A binder for this site on the UBX domain-containing protein from Glycine subgen. Soja has to cover exposed hydrophobic side chains, spread over helices and strands, while accommodating the charged groups scattered among them. Everything here comes from modelled structures, so each effect on binding is a prediction, not a measurement.

The target sequence: MPKPMPMEEKIEYFMQERSNIHITIHMPGGGCVRRIFVKSDNLQVVYGYLRVLGLGEYASESYRLATESRRRCYSIEDRWSTLDELGLGNGGDLYLEKKK

The starting binder, a 76-residue minibinder: QEESDEEIRQILRIAMFVNQILNPGGDPERVPRSHLRFVRRLYRRSPRALAALKRALARGDDEALLEILREWRRRQ

Co-folded model of the target and the binder:
Amino acid sequence: MPKPMPMEEKIEYFMQERSNIHITIHMPGGGCVRRIFVKSDNLQVVYGYLRVLGLGEYASESYRLATESRRRCYSIEDRWSTLDELGLGNGGDLYLEKKK
Amino acid sequence: QEESDEEIRQILRIAMFVNQILNPGGDPERVPRSHLRFVRRLYRRSPRALAALKRALARGDDEALLEILREWRRRQ
């Protein structure tokens, strides 16, 4: 019979859940912020995180979130799509850029 | 007596959130013992705050999460 896992092992197990994704958000002036999100959450959670960090200026129509290749860009109008629907289901790096 | 798997998951998400707010450029998987103890105390002692945290977690509302945690900390 398998034994119940100790709390420390349960924590490590839960850290590996496939629904958890790592997103690194790169600031225009350098530096980054990182958070674990759930891939079924809307992009709005990324903007919410920026706001609680005091970085709410980047949660506006003046900025976009670009992937490293710039193949995909997102803006606040995408905020109600899930991270998975936007192709971020495996996490990744997003770069804040001012729109033209 | 022992927390359920779902309770442990919730405690972990909140403890990670605290670290991700306090150290946003650092390791997002880090769960300091002090943060874990803080959240477990909240789980045991405040059913009202717990219910509010669960609702904020379910809707991904970081602003609400932060306000609830700050209010509870202030009352300690």
């Amino acid at each position: 019979m398998p034994k119940p896992m100790p709390m420390e092992e349960k924590i490590e197990y839960f850290m590996q859940e496939r629904s958890n994704i790592h997103i690194t958000i790169h600031m225009p002036g350098g530096g980054c912020v990182r958070r674990i999100f759930v891939k079924s959450d809307n992009l709005q959670v990324v903007y919410g995180y920026l706001r609680v960090l005091g970085l709410g200026e980047y949660a506006s129509e003046s900025y976009r979130l670009a992937t490293e290749s710039r193949r995909r860009c997102y803006s606040i109008e995408d905020r109600w799509s899930t991270l998975d629907e936007l192709g971020l289901g495996n996490g990744g790096d997003l770069y804040l850029e001012k729109k033209k | 007596q022992e927390e359920s798997d779902e309770e442990i998951r919730q405690i972990l998400r909140i403890a990670m959130f605290v670290n991700q707010i306090l150290n946003p450029g650092g390791d997002p998987e880090r769960v300091p013992r002090s943060h874990l103890r803080f959240v477990r105390r909240l789980y045991r002692r405040s059913p009202r705050a717990l219910a509010a945290l669960k609702r904020a977690l379910a809707r991904g509302d970081d602003e609400a999460l932060l306000e609830i945690l700050r209010e509870w900390r202030r009352r300690q």

In the starting model, the binder's first helix lay across target M7, I11, F14 and M15 and continued toward R35 and Y49. The following loop met the target strand around R34, and the fourth helix reached target R51 and V52. Every change below was made in the binder, on the running best.

The first mutant combined L12->A and E63->F, and the takeaway was that predicted binding deteriorated sharply. Binder L12 had nestled among target I11, F14 and M15, while E63 had formed a salt bridge with target R51 and touched V52. Alanine is probably too small to fill that patch, and phenylalanine cannot pair with a charge. The mutant could not be placed reliably, so neither loss could be singled out.

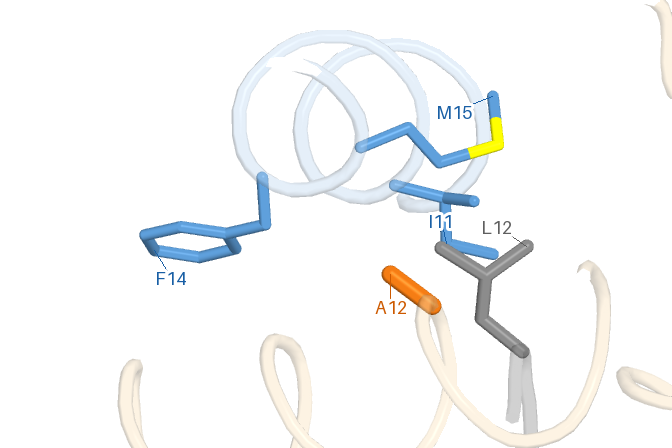
L12->A beside target I11, F14 and M15, with the old side chain gray, the new one orange and target residues blue. These views use one predicted model apiece and draw its polar contacts as dashes; the text follows the consensus of the predictions, so the two can differ.

As far as binding the target went, I8->V with F17->R was predicted to be highly detrimental. Valine kept the isoleucine's contacts with target M7, K10 and F14. Arginine still lay against target R35, as the phenylalanine had, but now put like charges together. The binder also lost its G25 hydrogen bond to target R34 and its E63 salt bridge, although Q20 gained a hydrogen bond to the backbone of target I36. Repulsion seemed the likeliest culprit.

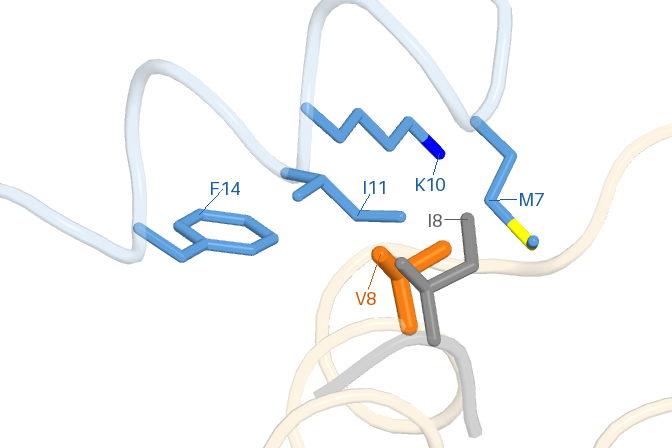
I8->V with target M7, K10, I11 and F14.

The G26->E, L66->Y mutant was expected to bind far less tightly than the running best. Binder G26 had only grazed target R34, and L66 had rested on target V52. No dependable complex emerged. The loop may need glycine's flexibility, or tyrosine may be too bulky beside V52.

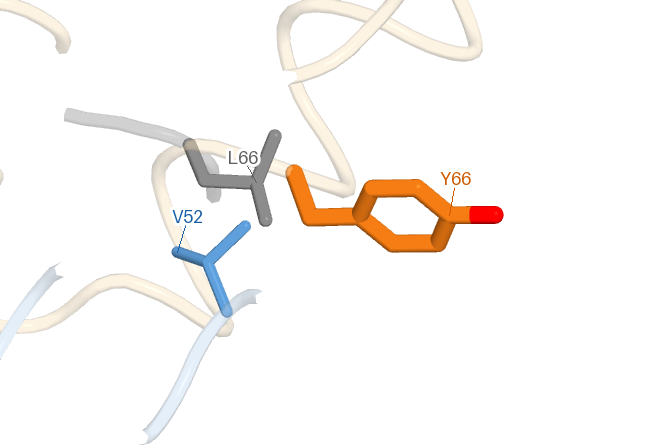
L66->Y next to target V52.

With I8->V, G60->A and R75->E, predicted recognition of the target improved, and this became the running best. Binder V8 again preserved the contacts with target M7, K10 and F14, and binder I11 now reached M7 too. A60 brushed target D41 as well as V45, while position 75 had no lasting contact before or after. No single change could take the credit, but valine was evidently tolerated, which strengthened the case against F17->R.

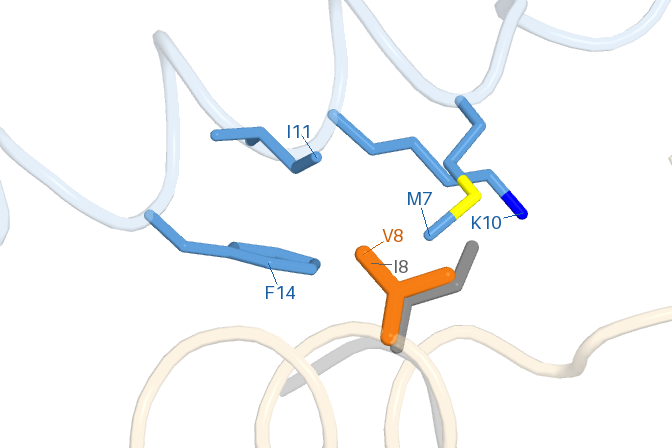
I8->V among target M7, K10, I11 and F14.

Introduced together, E3->H and L12->Q gave a severely compromised predicted affinity. Binder E3 had hydrogen-bonded to target K10 through its backbone, and L12 had covered the target's I11, F14 and M15. The new contacts could not be modelled with confidence. Glutamine offers length but a polar tip, so this result and the alanine one were both consistent with a need for hydrophobic bulk at 12.

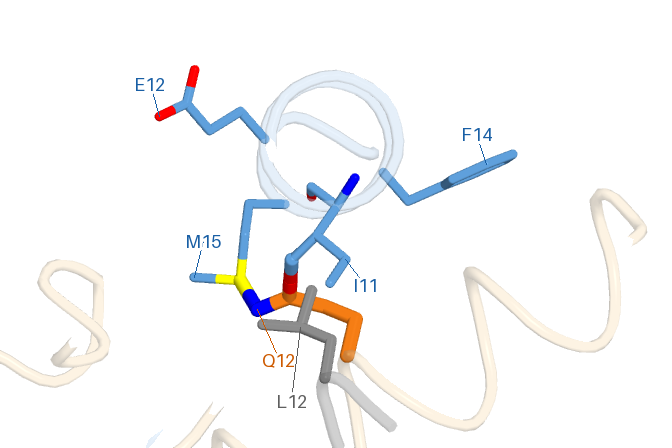
L12->Q with target I11, E12, F14 and M15.

Next came P28->E, L36->F and L66->M, and the modelled hold on the target was much looser. Binder P28 had lain along target R34, R35 and I36, binder L36 against target I11, and L66 against target V52. No trustworthy arrangement was found. Losing proline may have slackened the loop, though either hydrophobic replacement could also have fitted badly.

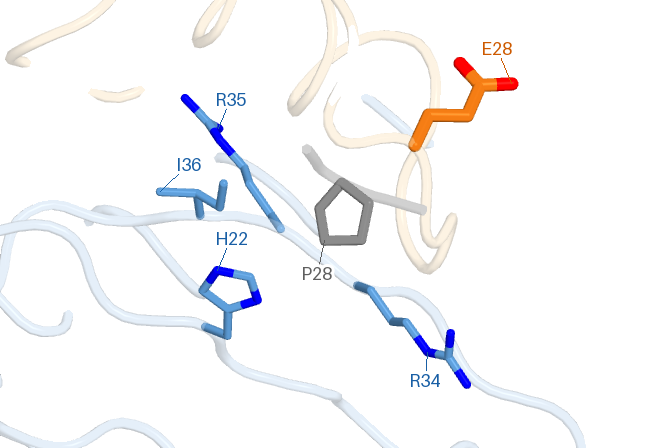
P28->E, laid onto the earlier design's pose, with target H22, R34, R35 and I36.

For D62->N with E63->D, the takeaway was a steep fall in predicted binding. These binder acids had formed salt bridges with target R35 and R51 respectively, and both touched target V52. The mutant had no well-defined placement. Conservative as the changes look, one removes a charge and the other shortens its reach, which could matter when pairing with arginines.

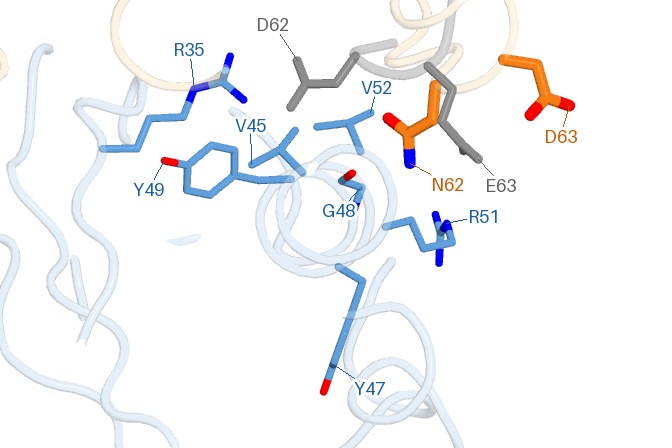
D62->N and E63->D, laid onto the earlier design's pose, near target R35, R51 and V52.

For binding, R9->A with E63->A was computed to be very harmful. Binder R9 had leaned on target F14 while pairing with E17, and E63 had paired with target R51. Alanines can make neither salt bridge, which may be why the model settled on no convincing complex.

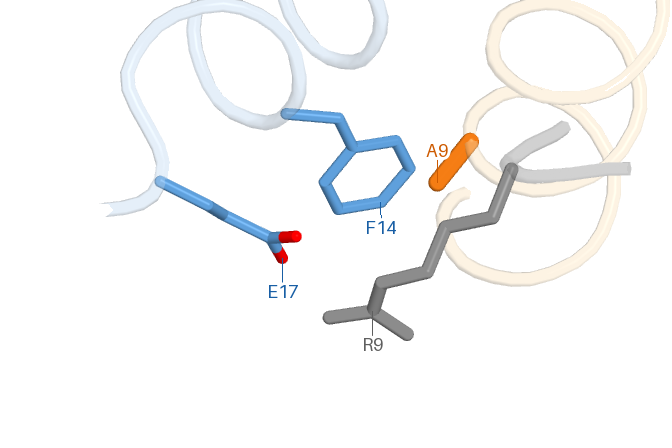
R9->A, laid onto the earlier design's pose, with target F14 and E17.

The mutant carrying M16->F, A60->G and E63->Q was expected to bind much more weakly than the running best. Binder M16 had fitted against target M15 and I36, A60 had skimmed target D41 and V45, and E63 had engaged target R51. A rigid ring may not follow methionine's path, and glutamine lacks the charge, but with the docking uncertain these remained guesses.

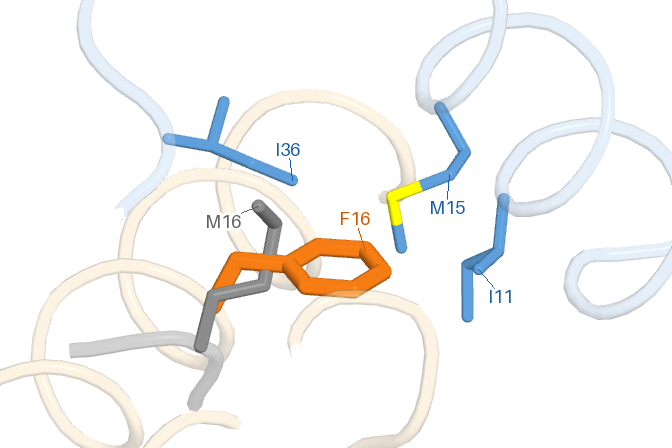
M16->F, laid onto the earlier design's pose, with target I11, M15 and I36.

In the E29->D, E63->A mutant, predicted recognition was far poorer than in the running best. The shorter binder D29 kept the hydrogen bond to target H22 but lost contact with M15. A63 gave up the salt bridge to target R51 and scarcely reached V52. Closer contact between binder A60 and target V45 apparently did not compensate.

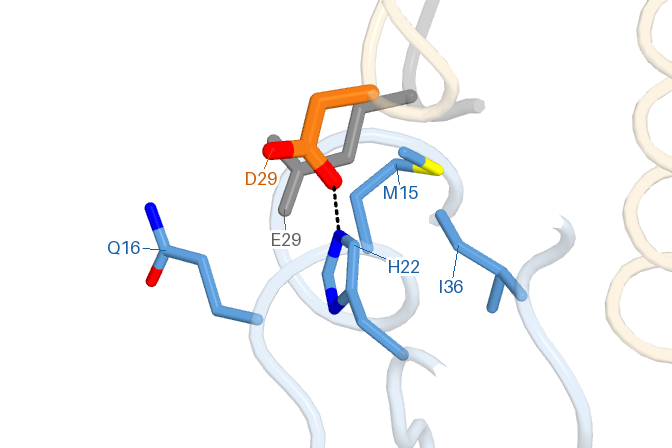
E29->D with target M15, Q16, H22 and I36.

Introducing N19->V and L50->K gave an improved predicted affinity, and both were carried forward. Neither binder position touched the target consistently, before or after, and the backbone hydrogen bond from binder E3 to target K10 actually disappeared. The contacts did not explain the gain, though an effect on the binder's own fold was conceivable.

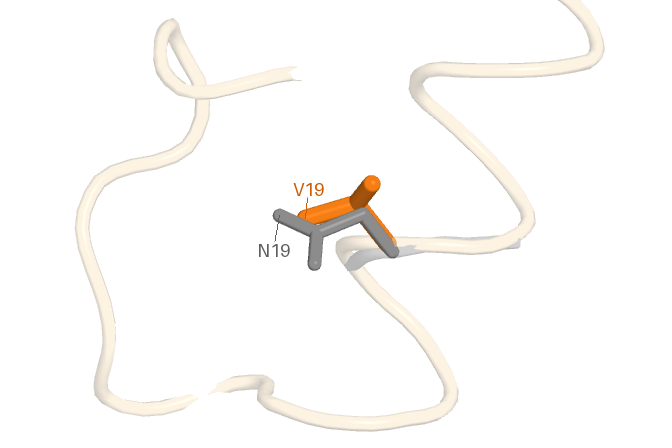
N19->V, with no target residue close enough to be drawn.

The changes R13->V, E29->Y and E63->V left the modelled grip far looser. Binder R13 had hydrogen-bonded to target N20, E29 to target H22, and E63 had paired with target R51. The complex became too uncertain to read. Replacing long, charged side chains with valines and an aromatic ring plausibly cost several polar links at once.

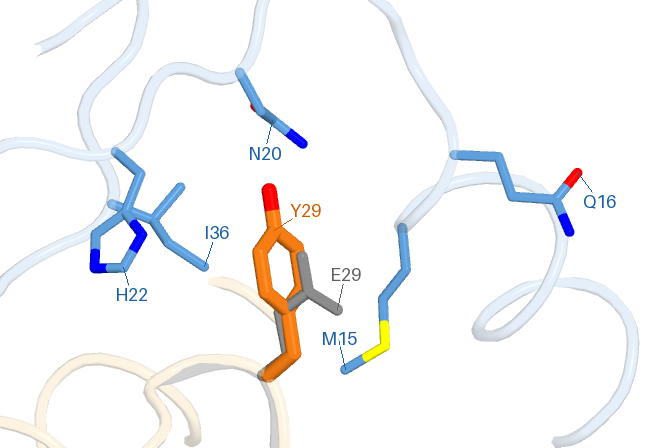
E29->Y with target M15, Q16, N20, H22 and I36.

The takeaway for Q20->F with E63->D was that predicted binding worsened greatly. Binder F20 still touched target R35 and Y49 and added I36, but the glutamine's hydrogen bonds to R35 and Y49 were gone. D63 retained the salt bridge with target R51 while losing V52, and binder P28 slipped off target R34. Extra hydrophobic contact, and a restored E3 hydrogen bond to target K10, seemingly could not repay those losses.

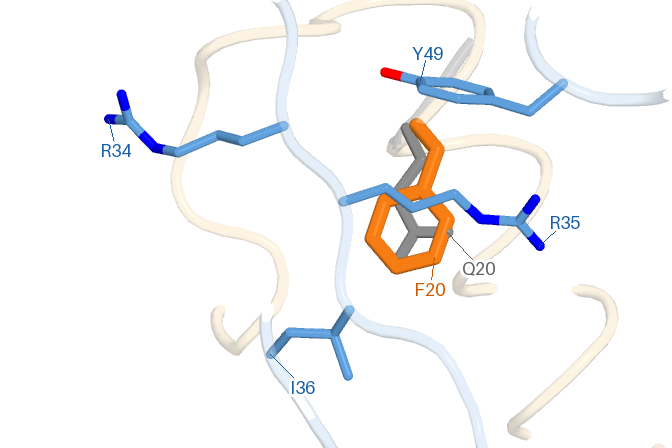
Q20->F with target R34, R35, I36 and Y49.

As for binding, F17->E, P28->M and E63->W were together predicted to be deeply unfavorable. Binder F17 had been in light contact with target R35 and V52, P28 had lain on target R34 and I36, and E63 had bridged to target R51. An acid near R35 might sound attractive, but it came with the loss of the proline and a salt bridge, and no reliable model showed whether it paired.

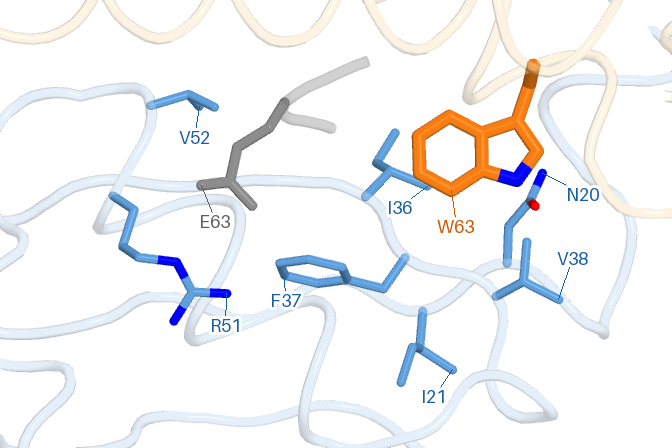
E63->W, laid onto the earlier design's pose, with target residues including I36, F37, R51 and V52.

The V8->F, R9->Q, P24->V mutant was expected to bind far less well than the running best. Binder V8 had sat among target M7, K10, I11 and F14, and R9 had paired with target E17. P24 had touched target V33 and L53 while making a main-chain hydrogen bond with R34. The placement was again unresolved; crowding at 8, lost charge at 9 and a reshaped loop were all possible causes.

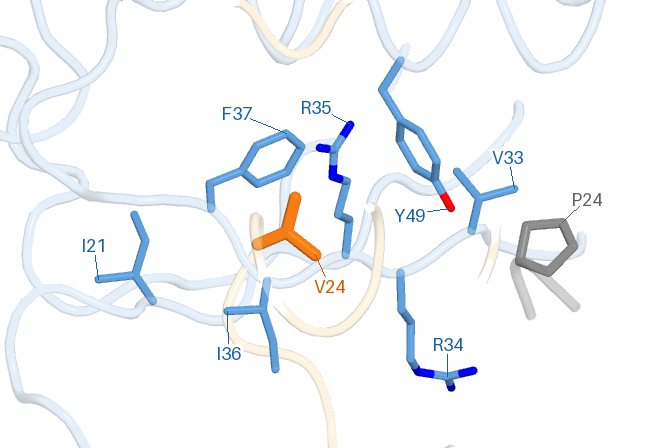
P24->V, laid onto the earlier design's pose, with target residues including V33, R34 and R35.

With E2->Q and H35->K, predicted recognition was better than in the running best, and both changes were kept. Neither binder position made persistent contact with the target in either form. The pair made the binder more positive, but the contacts offered no explanation for the improvement.

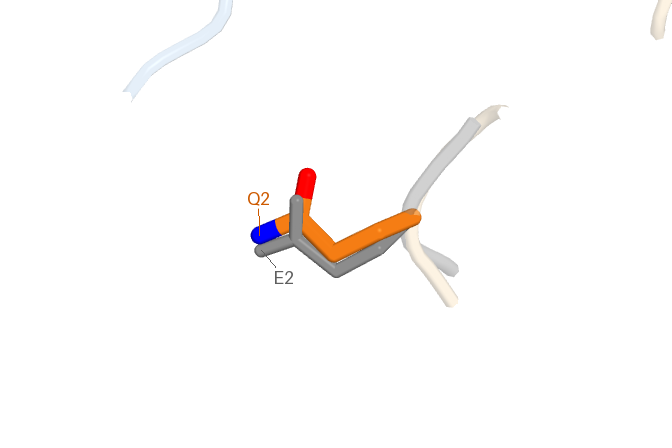
E2->Q, with no target residue near enough to be drawn.

Putting in F17->V and Q20->G gave a badly compromised predicted affinity. Binder V17 still touched target R35. G20 retained the backbone hydrogen bond to target Y49 but lost the hydrogen bond to R35 and the side-chain contacts with both, and glycine may also have weakened the helix. Binder R13 gained contact with target V38, and A60 with V45. As with phenylalanine at 20, the missing amide was a reasonable suspect.

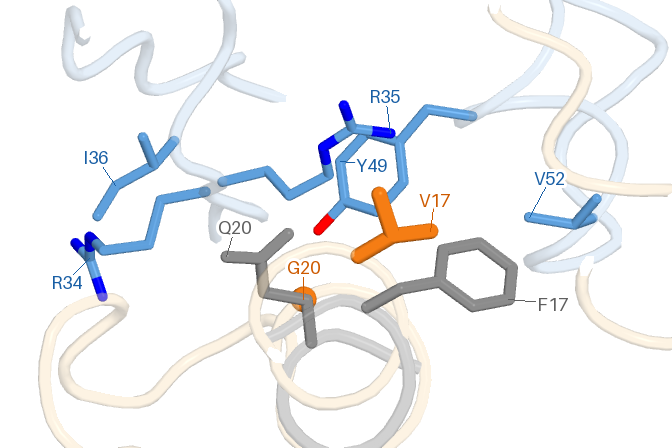
Q20->G and F17->V with target R34, R35, I36, Y49 and V52.

After R13->K, A60->S and D62->S, the computed hold on the target was much weaker. Binder R13 had hydrogen-bonded to target N20 and the backbone of I36, A60 had lightly met target D41 and V45, and D62 had paired with target R35. No credible complex resulted. Lysine may not reproduce arginine's spread of hydrogen bonds, and serine cannot supply the acid's charge.

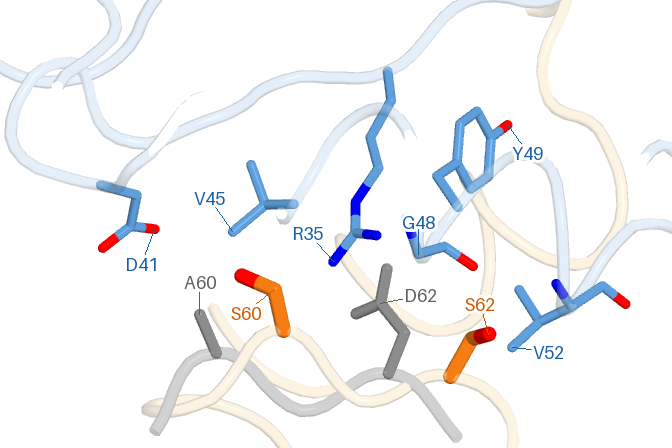
D62->S and A60->S, laid onto the earlier design's pose, near target R35, D41, V45 and V52.

For R13->L with A51->E, the takeaway was a large drop in predicted binding. Binder L13 only grazed target N20, losing the hydrogen bonds to it and to the I36 backbone. Binder position 51 had no regular target contact either way. That pointed toward the arginine, although an indirect effect of A51->E could not be excluded.

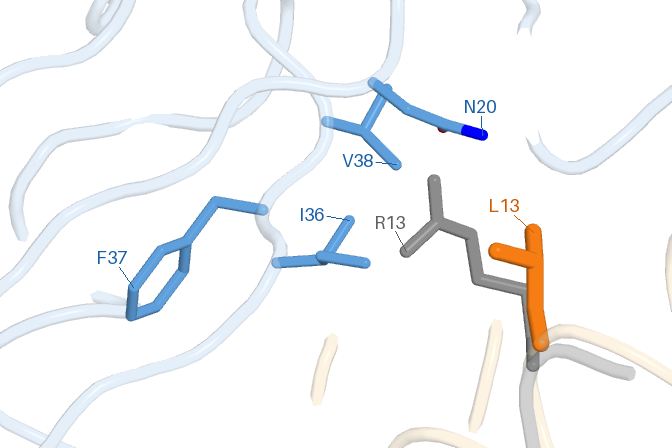
R13->L with target N20, I36, F37 and V38.

The best design overall carried E2->Q, I8->V, N19->V, H35->K, L50->K, G60->A and R75->E. It was predicted to bind far better than the start, with a confidently modelled interface.

Its sequence: QQESDEEVRQILRIAMFVVQILNPGGDPERVPRSKLRFVRRLYRRSPRAKAALKRALARADDEALLEILREWRREQ

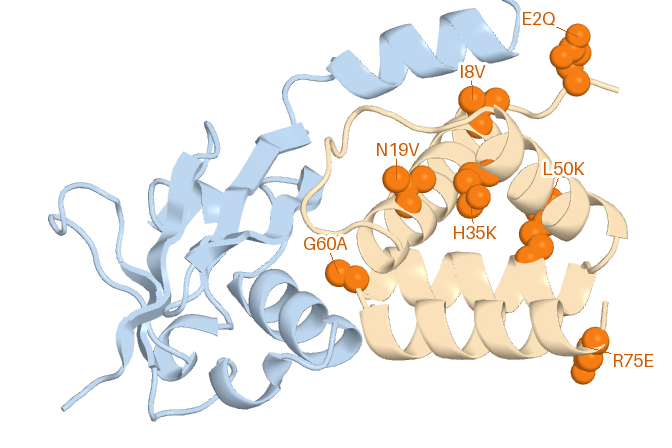
The final complex, with the target pale blue, the binder pale orange and side chains that differ from the start as orange spheres.

Since changes always came in groups, preferences at single positions remain inferences. The predictions favor hydrophobic side chains over the target's M7, I11, F14 and M15: valine or isoleucine at binder position 8, leucine at 12 and methionine at 16. Binder I21 and L66 cover target V52, while the loop with P24, G25 and P28 follows the strand around target R34. Around these contacts, the models favor binder R9 for target E17, R13 for target N20 and the I36 backbone, Q20 and D62 for target R35, and a full-length glutamate at 63 for target R51. They argue against a positive charge beside target R35, a small or polar residue at binder position 12, and shortening or neutralizing the charged partners. The predicted gains came from leaving that network largely intact, with modest changes at its edge and at positions away from the target.